# Side-chain swaps in a minibinder against an Aeromonas DUF924 protein

The target is a DUF924 family protein from Aeromonas.

Target sequence: MQPWQPLLDFWFGDDSGDAPRAARQAPLWWGKSRETDALLAHRFGELAQAAAEGELAHWAEVPVGRLALILPLEHAESREQQARSVALFEALAAELADGPARETFEGFADFARRHQVIIQRFGRFPHRNTILGRTSTPEEAEFLQQPGSGF

Starting binder: QRFSFFFSGPPPPRMAFFYGFILVEEYKAAPGDPEERRRIRRKMEELIEYLRESGNHEAARSLQEFWDEVQ

Structure prediction before any mutation:
């Protein structure tokens, strides 16, 4: 019913499977592959573009909508969209009571801020250059030798 | 394939926590629907057990504590 439901169903599955949902979705949750990127671009490319252009800002009016908006924004190679992703994680954390869930989403916000720093420095994610068929600059190649440069 | 964690140390897996967050929001939205609440509880318990069985013990504990606060 909600406009984000197809995106959530892709990432988190629906009630139709026989196996435990987390086990069915685990390859998607932890995997990194060109095939998954191509499927996301094919099925959700227009949605991701709309999110990037600010057309889905009203999704952020409710908590699940904020979470759903993060999914297309977190990979954006854009200073503006990285700032929006950070703000959405911060808002989700701020709405939670003190406790383990708030701490977890504060950690997600910190992780998002570390991504933001990379975009501020390079304008793109150097760790994605190989899968996207891009040649790294010398500065990016040096960065990629550092621990923690890949995600 | 290699797993990526968002934080140093044993952080909870991001996508599993996103799903747990969605389940909590659905639970909060169904205060007068005990059948729906039972269905959501089963899904959350299944998620937490998956995290335990896959060796994600800190994530399982954190999600369990979050879930306990909602019930």
């Amino acid at each position: 019913m909600q406009p984000w439901q197809p995106l959530l169903d892709f990432w988190f599955g629906d009630d139709s499977g026989d196996a435990p949902r987390a086990a069915r979705q685990a390859p998607l949750w932890w995997g990194k592959s060109r095939e998954t990127d191509a499927l996301l671009a094919h099925r959700f490319g227009e949605l991701a573009q709309a999110a990037a252009e600010g057309e889905l800002a009203h999704w952020a009016e409710v908590p699940v909508g904020r979470l759903a908006l993060i999914l297309p924004l977190e990979h954006a190679e854009s200073r503006e969209q990285q700032a929006r992703s950070v703000a959405l994680f911060e808002a989700l954390a701020a709405e939670l009571a003190d406790g383990p869930a708030r701490e977890t989403f504060e950690g997600f916000a910190d992780f998002a801020r570390r991504h933001q720093v990379i975009i501020q420095r390079f304008g793109r994610f150097p760790h994605r250059n190989t899968i996207l068929g891009r040649t790294s600059t010398p500065e990016e190649a040096e960065f990629l030798q550092q621990p923690g440069s890949g995600f | 394939q290699r797993f990526s964690f968002f934080f140093s140390g044993p952080p909870p897996p991001r996508m599993a926590f996103f799903y747990g967050f969605i389940l909590v929001e659905e639970y909060k939205a169904a205060p007068g629907d005990p059948e729906e609440r039972r269905r959501i509880r089963r899904k959350m318990e299944e998620l937490i057990e998956y995290l335990r069985e896959s060796g994600n013990h800190e994530a399982a504990r954190s999600l369990q504590e979050f879930w306990d606060e909602v019930q």

Every structure and every effect on binding described here comes from computation, not from experiment.

## The first helix and the loop before it

The first mutant is F21M/I22W/E46A. In the binder's first helix, Phe21 rests on target Pro63, Leu92 and Phe105, and Ile22 on target Leu8, Phe12 and Leu67; Glu46, in the second helix, grazes target Pro20 and Arg21. The swaps appear to impair predicted binding severely. No reliable pose emerges, perhaps because tryptophan overfills the space isoleucine occupies, or because methionine cannot replace the ring's broad face.

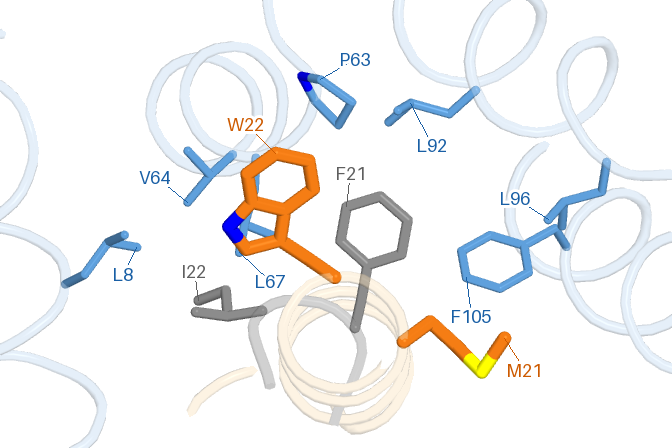
I22W/F21M near target Leu8, Pro63, Leu67 and Phe105, with old side chains gray, new ones orange and target residues blue. Throughout, dashed lines are the polar contacts of just the one model drawn; some don't hold up in repeat predictions, and the text doesn't count them.

F7Y/F18L/E46Q alters the binder's peripheral Glu46, its loop residue Phe7, which touches target Gly107 and Phe108, and its helical Phe18, set among target Phe12, Leu67, Leu71, Phe89, Phe105 and Phe108. Given these swaps, binding is expected to diminish. The binder cannot be placed with confidence; plausibly, leucine leaves part of that hydrophobic pocket empty.

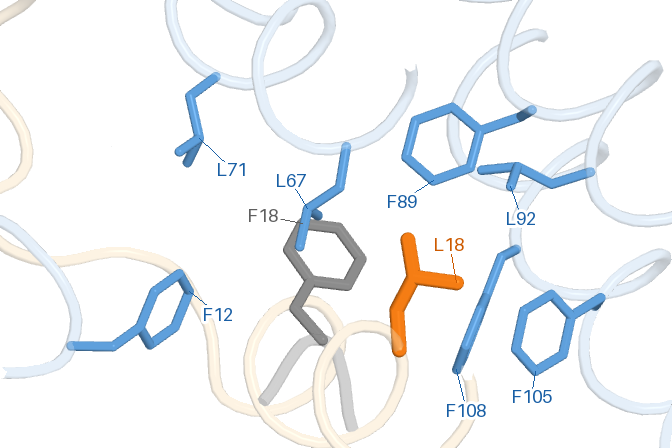
F18L among target Phe12, Leu67, Leu71, Phe89 and Phe108.

In F7E/A16R/E46D/E65G, binder Phe7 and Glu46 change alongside Ala16, which lies against target Trp29, and third-helix Glu65, which meets target Pro100. This mutant may well bind less tightly than the starting design, according to the prediction. Its pose is uncertain. New charges at two nonpolar contacts could be responsible, since burying a charge strips away its water.

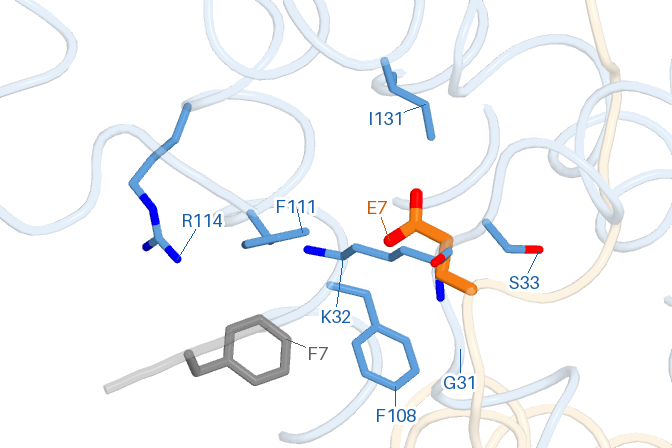
F7E, laid onto the earlier pose, near target Lys32, Phe108 and Phe111.

F5L/R14M/Y19L replaces binder Phe5, which has no stable partner; Arg14, which forms a salt bridge with target Glu74 and touches Phe108; and Tyr19, which contacts target Phe12 and Trp29 and hydrogen-bonds to Arg21. Predicted affinity rises above that of the starting design, and the swaps are carried forward. In a shifted pose, binder Met14 meets target Phe89, Phe108 and Phe111, Leu19 retains target Phe12 and Arg21, and Leu5 reaches target Ala48 and Ala76. Binder Pro10, Pro11 and Pro12 also gain contacts. Flexible, uncharged methionine probably suits the aromatic cluster better than arginine, although its contribution is not isolated.

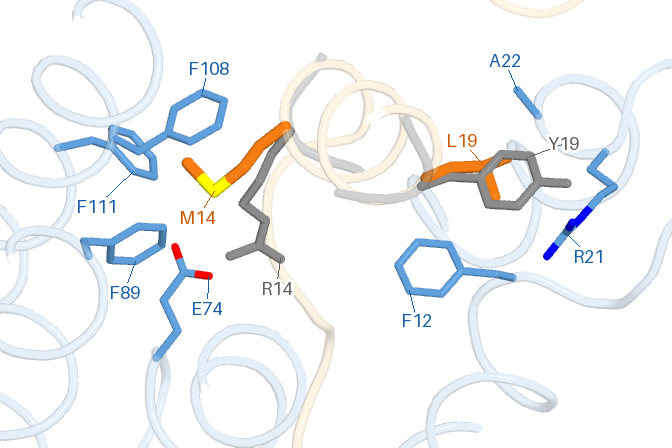
Y19L/R14M with target Phe12, Arg21, Glu74, Phe89, Phe108 and Phe111.

Next comes F6Q/F17L/F21W/E25D. Binder Phe6 occupies a patch including target Leu40 and Pro72, Phe17 covers target Ala101, Thr104, Phe105 and Phe108, and Phe21 and Glu25 both adjoin target Pro63. Carrying these swaps, the binder is predicted to bind far worse than the best design so far. With no dependable pose, one can only suggest that shrinking one helical aromatic residue while enlarging another spoils the fit.

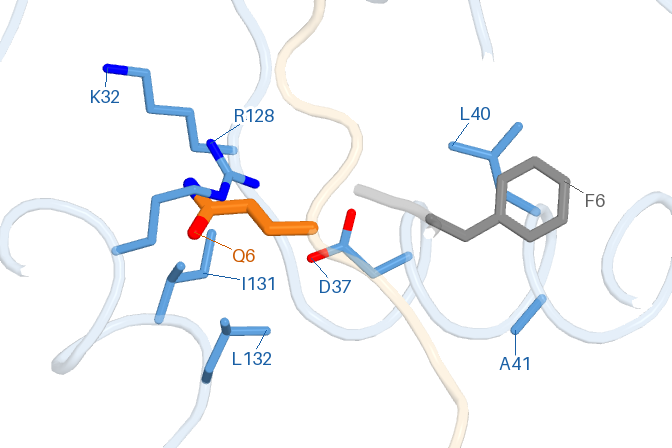
F6Q, laid onto the earlier pose, near target Asp37, Leu40 and Ala41.

F7P/M15E/E25P changes binder Phe7, now beside target Asp37, His75 and Arg128; Met15, enclosed by target Trp11, Phe12, Trp29 and Leu71; and Glu25, against target Pro63 and Val64. The computed effect on binding is strongly unfavorable, and no clear pose results. A carboxylate in a hydrophobic hollow and a proline that interrupts helical hydrogen bonding are both credible causes.

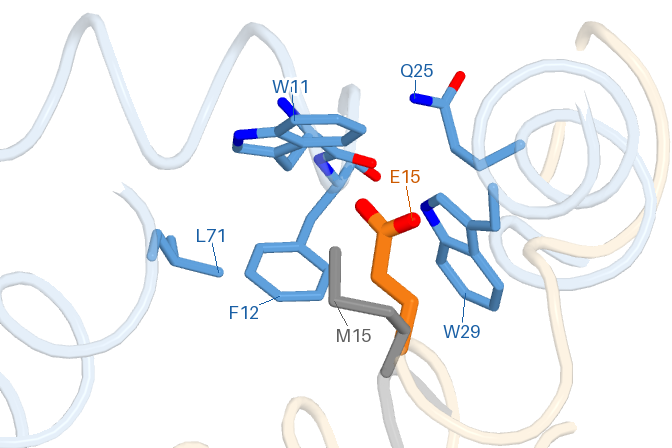
M15E, laid onto the earlier pose, among target Trp11, Phe12, Trp29 and Leu71.

## The loop backbone and the start of the helix

F6E/F7N/A16L/Y50F replaces binder Phe6 and Phe7, which lie against target Leu40 and His75 respectively, among other residues. It also changes Ala16, on target Trp29, and second-helix Tyr50, on target Ala22 and Ala23. The swaps appear to have essentially no effect on predicted binding and are not retained. Binder Glu6 touches target Ile131 and makes a backbone hydrogen bond to Asp37, while binder Asn7 only skims the surface. Leu16 and Phe50 keep the same target partners, and binder Ser62 loses a hydrogen bond to target Thr104. The two loop rings therefore seem dispensable, unless gains elsewhere mask their loss.

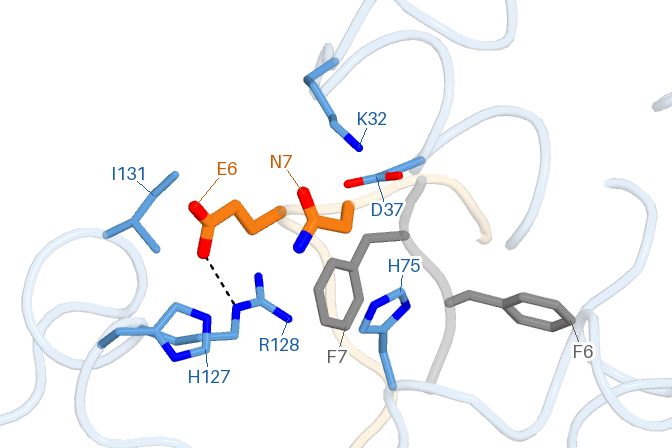
F6E/F7N near target Asp37, His75, Arg128 and Ile131, with the old binder laid onto the new pose.

S8G/P12G/S62R involves binder Ser8, whose backbone hydrogen-bonds to target His75; Pro12, against target Trp29 and Trp30; and third-helix Ser62, which touches target Pro100 and bonds to Thr104. Given these swaps, improved binding is expected, and the mutant becomes the best design so far. The backbone of binder Gly8 now bonds to target Asp37, that of Gly12 bonds to the backbone of target Trp29, and Arg62 preserves the bond to target Thr104. Binder Glu69 gains a hydrogen bond to target Ala101. Glycine, lacking a side chain, may let the main chain bend and approach more closely, though the three swaps cannot be separated.

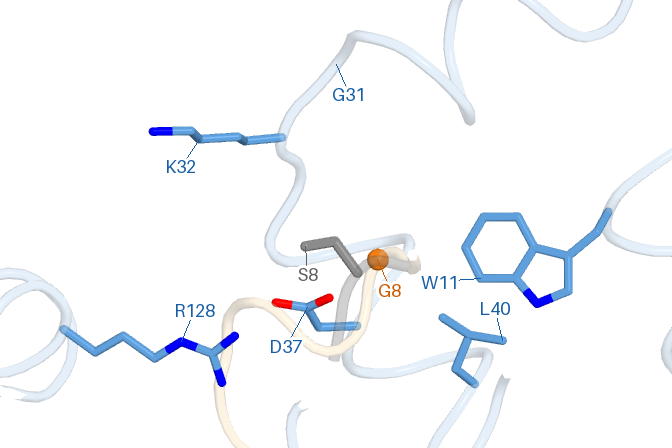
S8G near target Trp11, Lys32, Asp37 and Arg128.

F3Y/F6I/F17L affects binder Phe3, on target Ala48; Phe6, whose backbone bonds to target Asp37; and Phe17, across target Thr104, Phe105 and Phe108. As modelled, this mutant may well bind far less tightly than the best design so far. Binder Tyr3 has no lasting contact, Ile6 bonds to target His75 instead, Gly8 loses its bond, and Leu17 reaches only target Phe108. Both mutants containing F17L fare badly, suggesting that leucine spans this surface poorly.

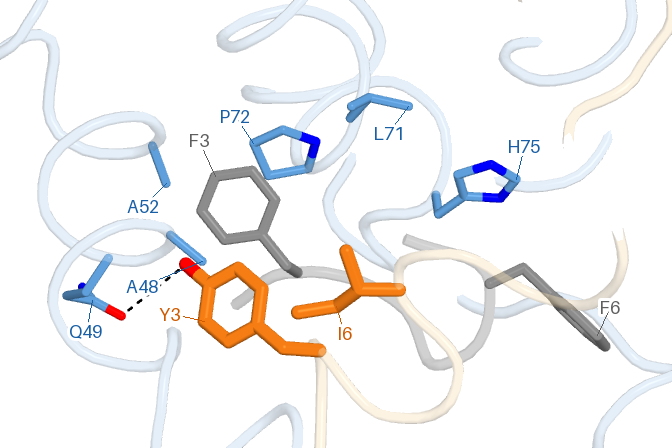
F6I/F3Y near target Ala48, Pro72 and His75, with the old binder laid onto the new pose.

## The central pocket and its rim

P13V/F18L/Y50Q alters binder Pro13, on target Trp30; Phe18, in its hydrophobic pocket; and Tyr50, on target Ala22 and Ala23. Predicted affinity sinks below that of the best design so far. Binder Val13 keeps target Trp30 and Gln50 keeps target Ala22, but Leu18 gives up target Ile70, Leu71, Phe89 and Phe108 while gaining Phe105. An underfilled pocket is again the likely explanation.

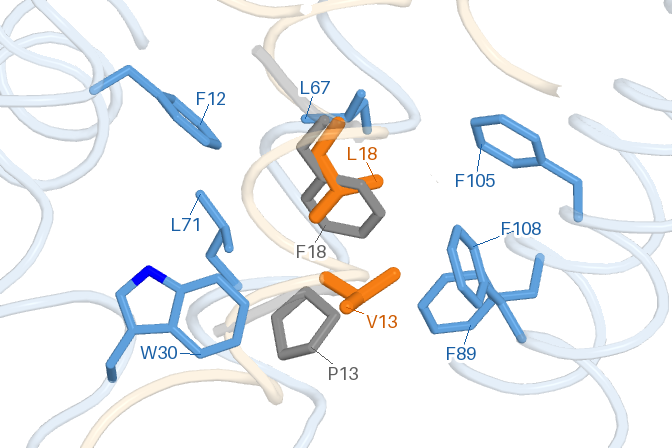
F18L/P13V with target Phe12, Trp30, Leu67, Phe89 and Phe105.

E46L/Y50F/E65D/F66K lies wholly in the second and third helices. Binder Glu46 brushes target Pro20, Tyr50 covers target Ala22 and Ala23, Glu65 meets target Pro100, and Phe66 sits on target Ala101. Carrying these swaps, the binder is computed to bind much worse, and its placement becomes unreliable. Because Y50F is tolerated in an earlier mutant, suspicion falls on the others, particularly the lysine at a nonpolar contact.

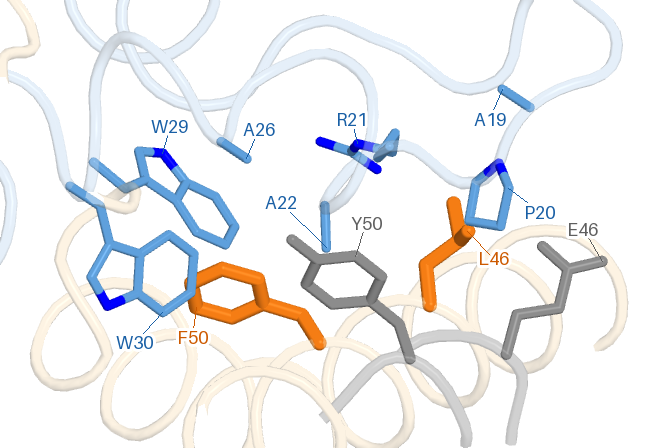
Y50F/E46L, laid onto the earlier pose, near target Pro20, Arg21, Ala22 and Trp29.

A16Q/L19I/E25N runs along the binder's first helix, where Ala16 touches target Trp29, Leu19 meets target Phe12, Arg21 and Trp29, and Glu25 abuts target Pro63 and Val64. The predicted effect on binding is markedly unfavorable. The pose shifts: binder Gln16 makes only glancing contact, Ile19 adds target Ala22, Asn25 loses target Pro63, and Gly8 and Pro10 lose target contacts. A polar side chain and altered branching beside target Trp29 may displace the helix and its loop.

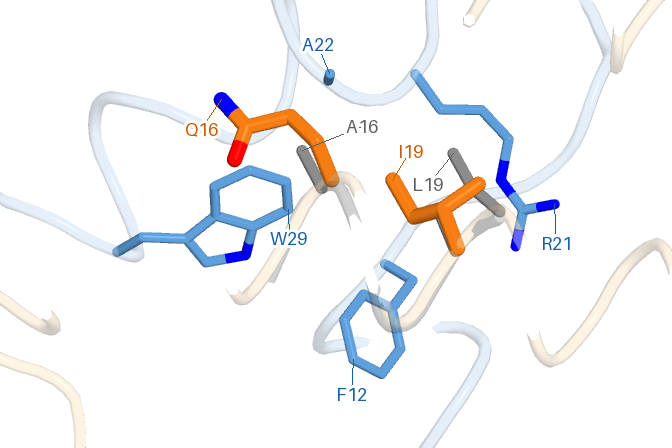
L19I/A16Q beside target Phe12, Arg21, Ala22 and Trp29.

A16I/F18M/K43M/Y50F revisits binder Ala16 on target Trp29, Phe18 in the pocket and Tyr50 on the rim, and adds Lys43, which touches target Asp15. These swaps appear to impair modelled binding greatly. The binder shifts again, with Ile16 reaching target Phe12, Met43 meeting target Arg21, and Phe50 reaching target Trp29 and Trp30. Its Met18 lacks contact with target Ile70 and Leu71, so methionine, like leucine, may be an inadequate substitute for the ring.

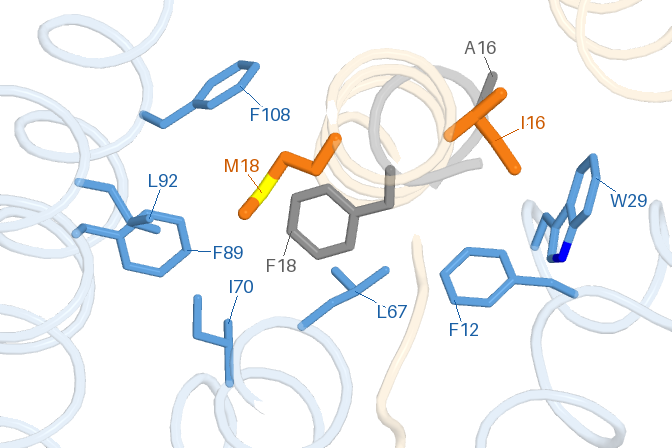
F18M/A16I among target Phe12, Trp29, Leu67, Ile70 and Phe89.

## The edges of the interface

L5N/F7V/L23E changes binder Leu5, against target Arg34 and Ile131; Phe7, whose backbone bonds to target Asp37; and Leu23, which scarcely reaches target Arg21. Given these swaps, sharply diminished binding is expected. The pose moves, with binder Asn5 and Val7 making backbone hydrogen bonds to target Glu77 and His75 respectively, while Glu23 finds no stable partner. Binder Pro10 and Pro11 lose their packing against target Leu71, Glu74 and Phe111, a loss the new bonds apparently cannot offset.

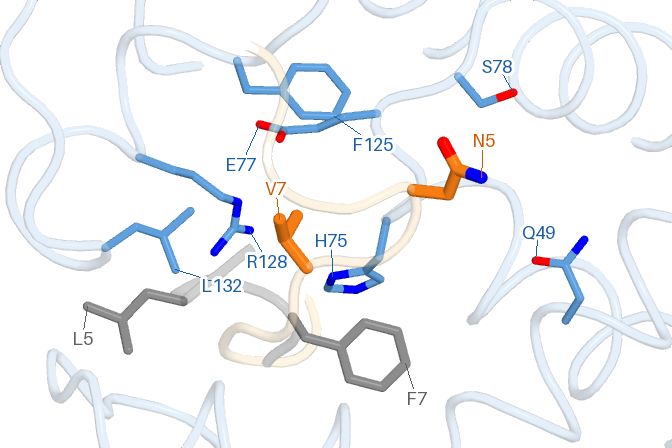
F7V/L5N near target His75, Glu77, Arg128 and Leu132.

L5M/P13K/Y50Q replaces binder Leu5, beside target Arg34 and Ile131; Pro13, beside target Trp30; and Tyr50, beside target Ala22 and Ala23. This mutant is predicted to bind about as tightly as the best design so far, which stays unchanged. Binder Met5 makes only faint contact, Lys13 still lies on target Trp30, and Gln50 retains target Ala22. These positions seem permissive, which strengthens the case against F18L in the earlier P13V/F18L/Y50Q mutant.

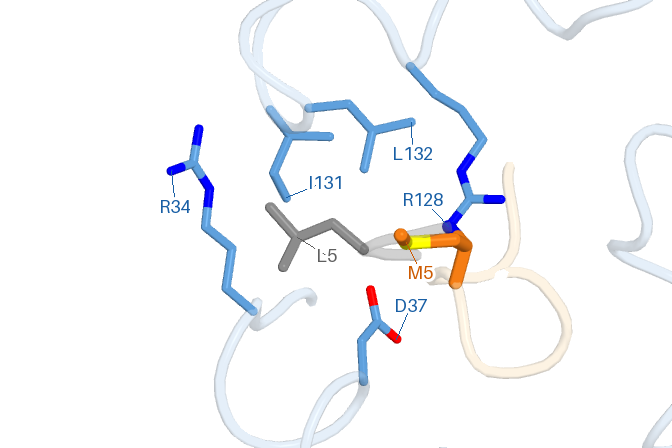
L5M near target Arg34, Asp37, Arg128 and Ile131.

F3W/K43E/S54H/F66W alters binder Phe3, on target Ala48; Lys43, on target Asp15; Ser54, which has no steady partner; and Phe66, on target Ala101. Computed affinity rises above that of the best design so far, and the swaps are kept. Binder Glu43 forms a salt bridge with target Arg21, despite the like charge of nearby target Asp15. Binder Trp66 extends to target Phe105, Trp3 stays on target Ala48, and His54 remains unengaged. The charge pair and the larger ring at position 66 are plausible contributors, but neither is tested alone.

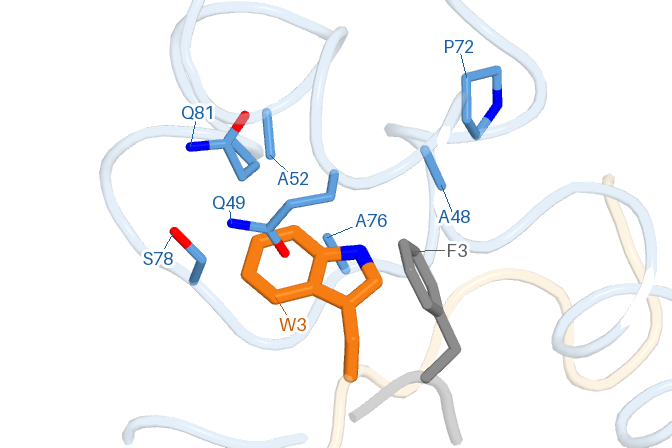
F3W near target Ala48, Gln49, Ala52 and Pro72.

## The interface as a whole

The best design overall carries F3W/F5L/S8G/P12G/R14M/Y19L/K43E/S54H/S62R/F66W. It is predicted to bind far better than the starting design, through a confidently modelled interface.

Final binder: QRWSLFFGGPPGPMMAFFLGFILVEEYKAAPGDPEERRRIRREMEELIEYLREHGNHEAARRLQEWWDEVQ

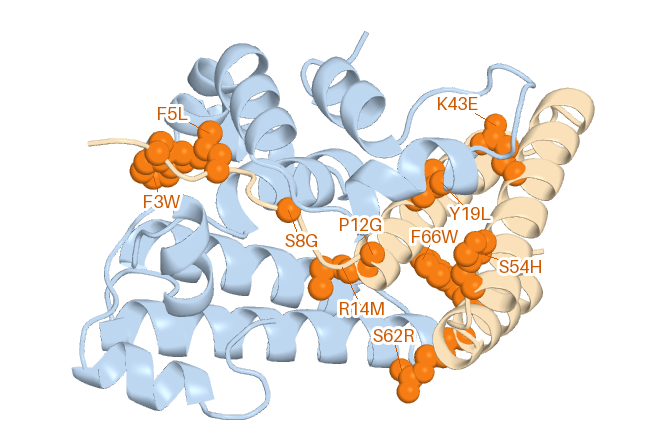
The final complex, with the target pale blue, the binder pale orange and side chains that differ from the start as orange spheres.

Because the swaps come in groups, preferences at single positions remain inferences. The predictions favor a hydrophobic face on the binder's first helix: phenylalanine at 17, 18 and 21, methionine at 14 and 15, leucine at 19 and isoleucine at 22. Around it, they favor glycine at 8 and 12, with the latter bonded to the backbone of target Trp29, glutamate at 25 against target Pro63, glutamate at 43 facing target Arg21, and tryptophan at 66 over target Ala101 and Phe105.

Binder positions 13 and 50 appear tolerant, whereas loop positions 5 to 7 accept some combinations and not others. The predictions argue against trading the rings at 17 and 18 for aliphatic side chains, enlarging 21 or 22, placing charge at 15, 16 or 66, and introducing proline late in the first helix.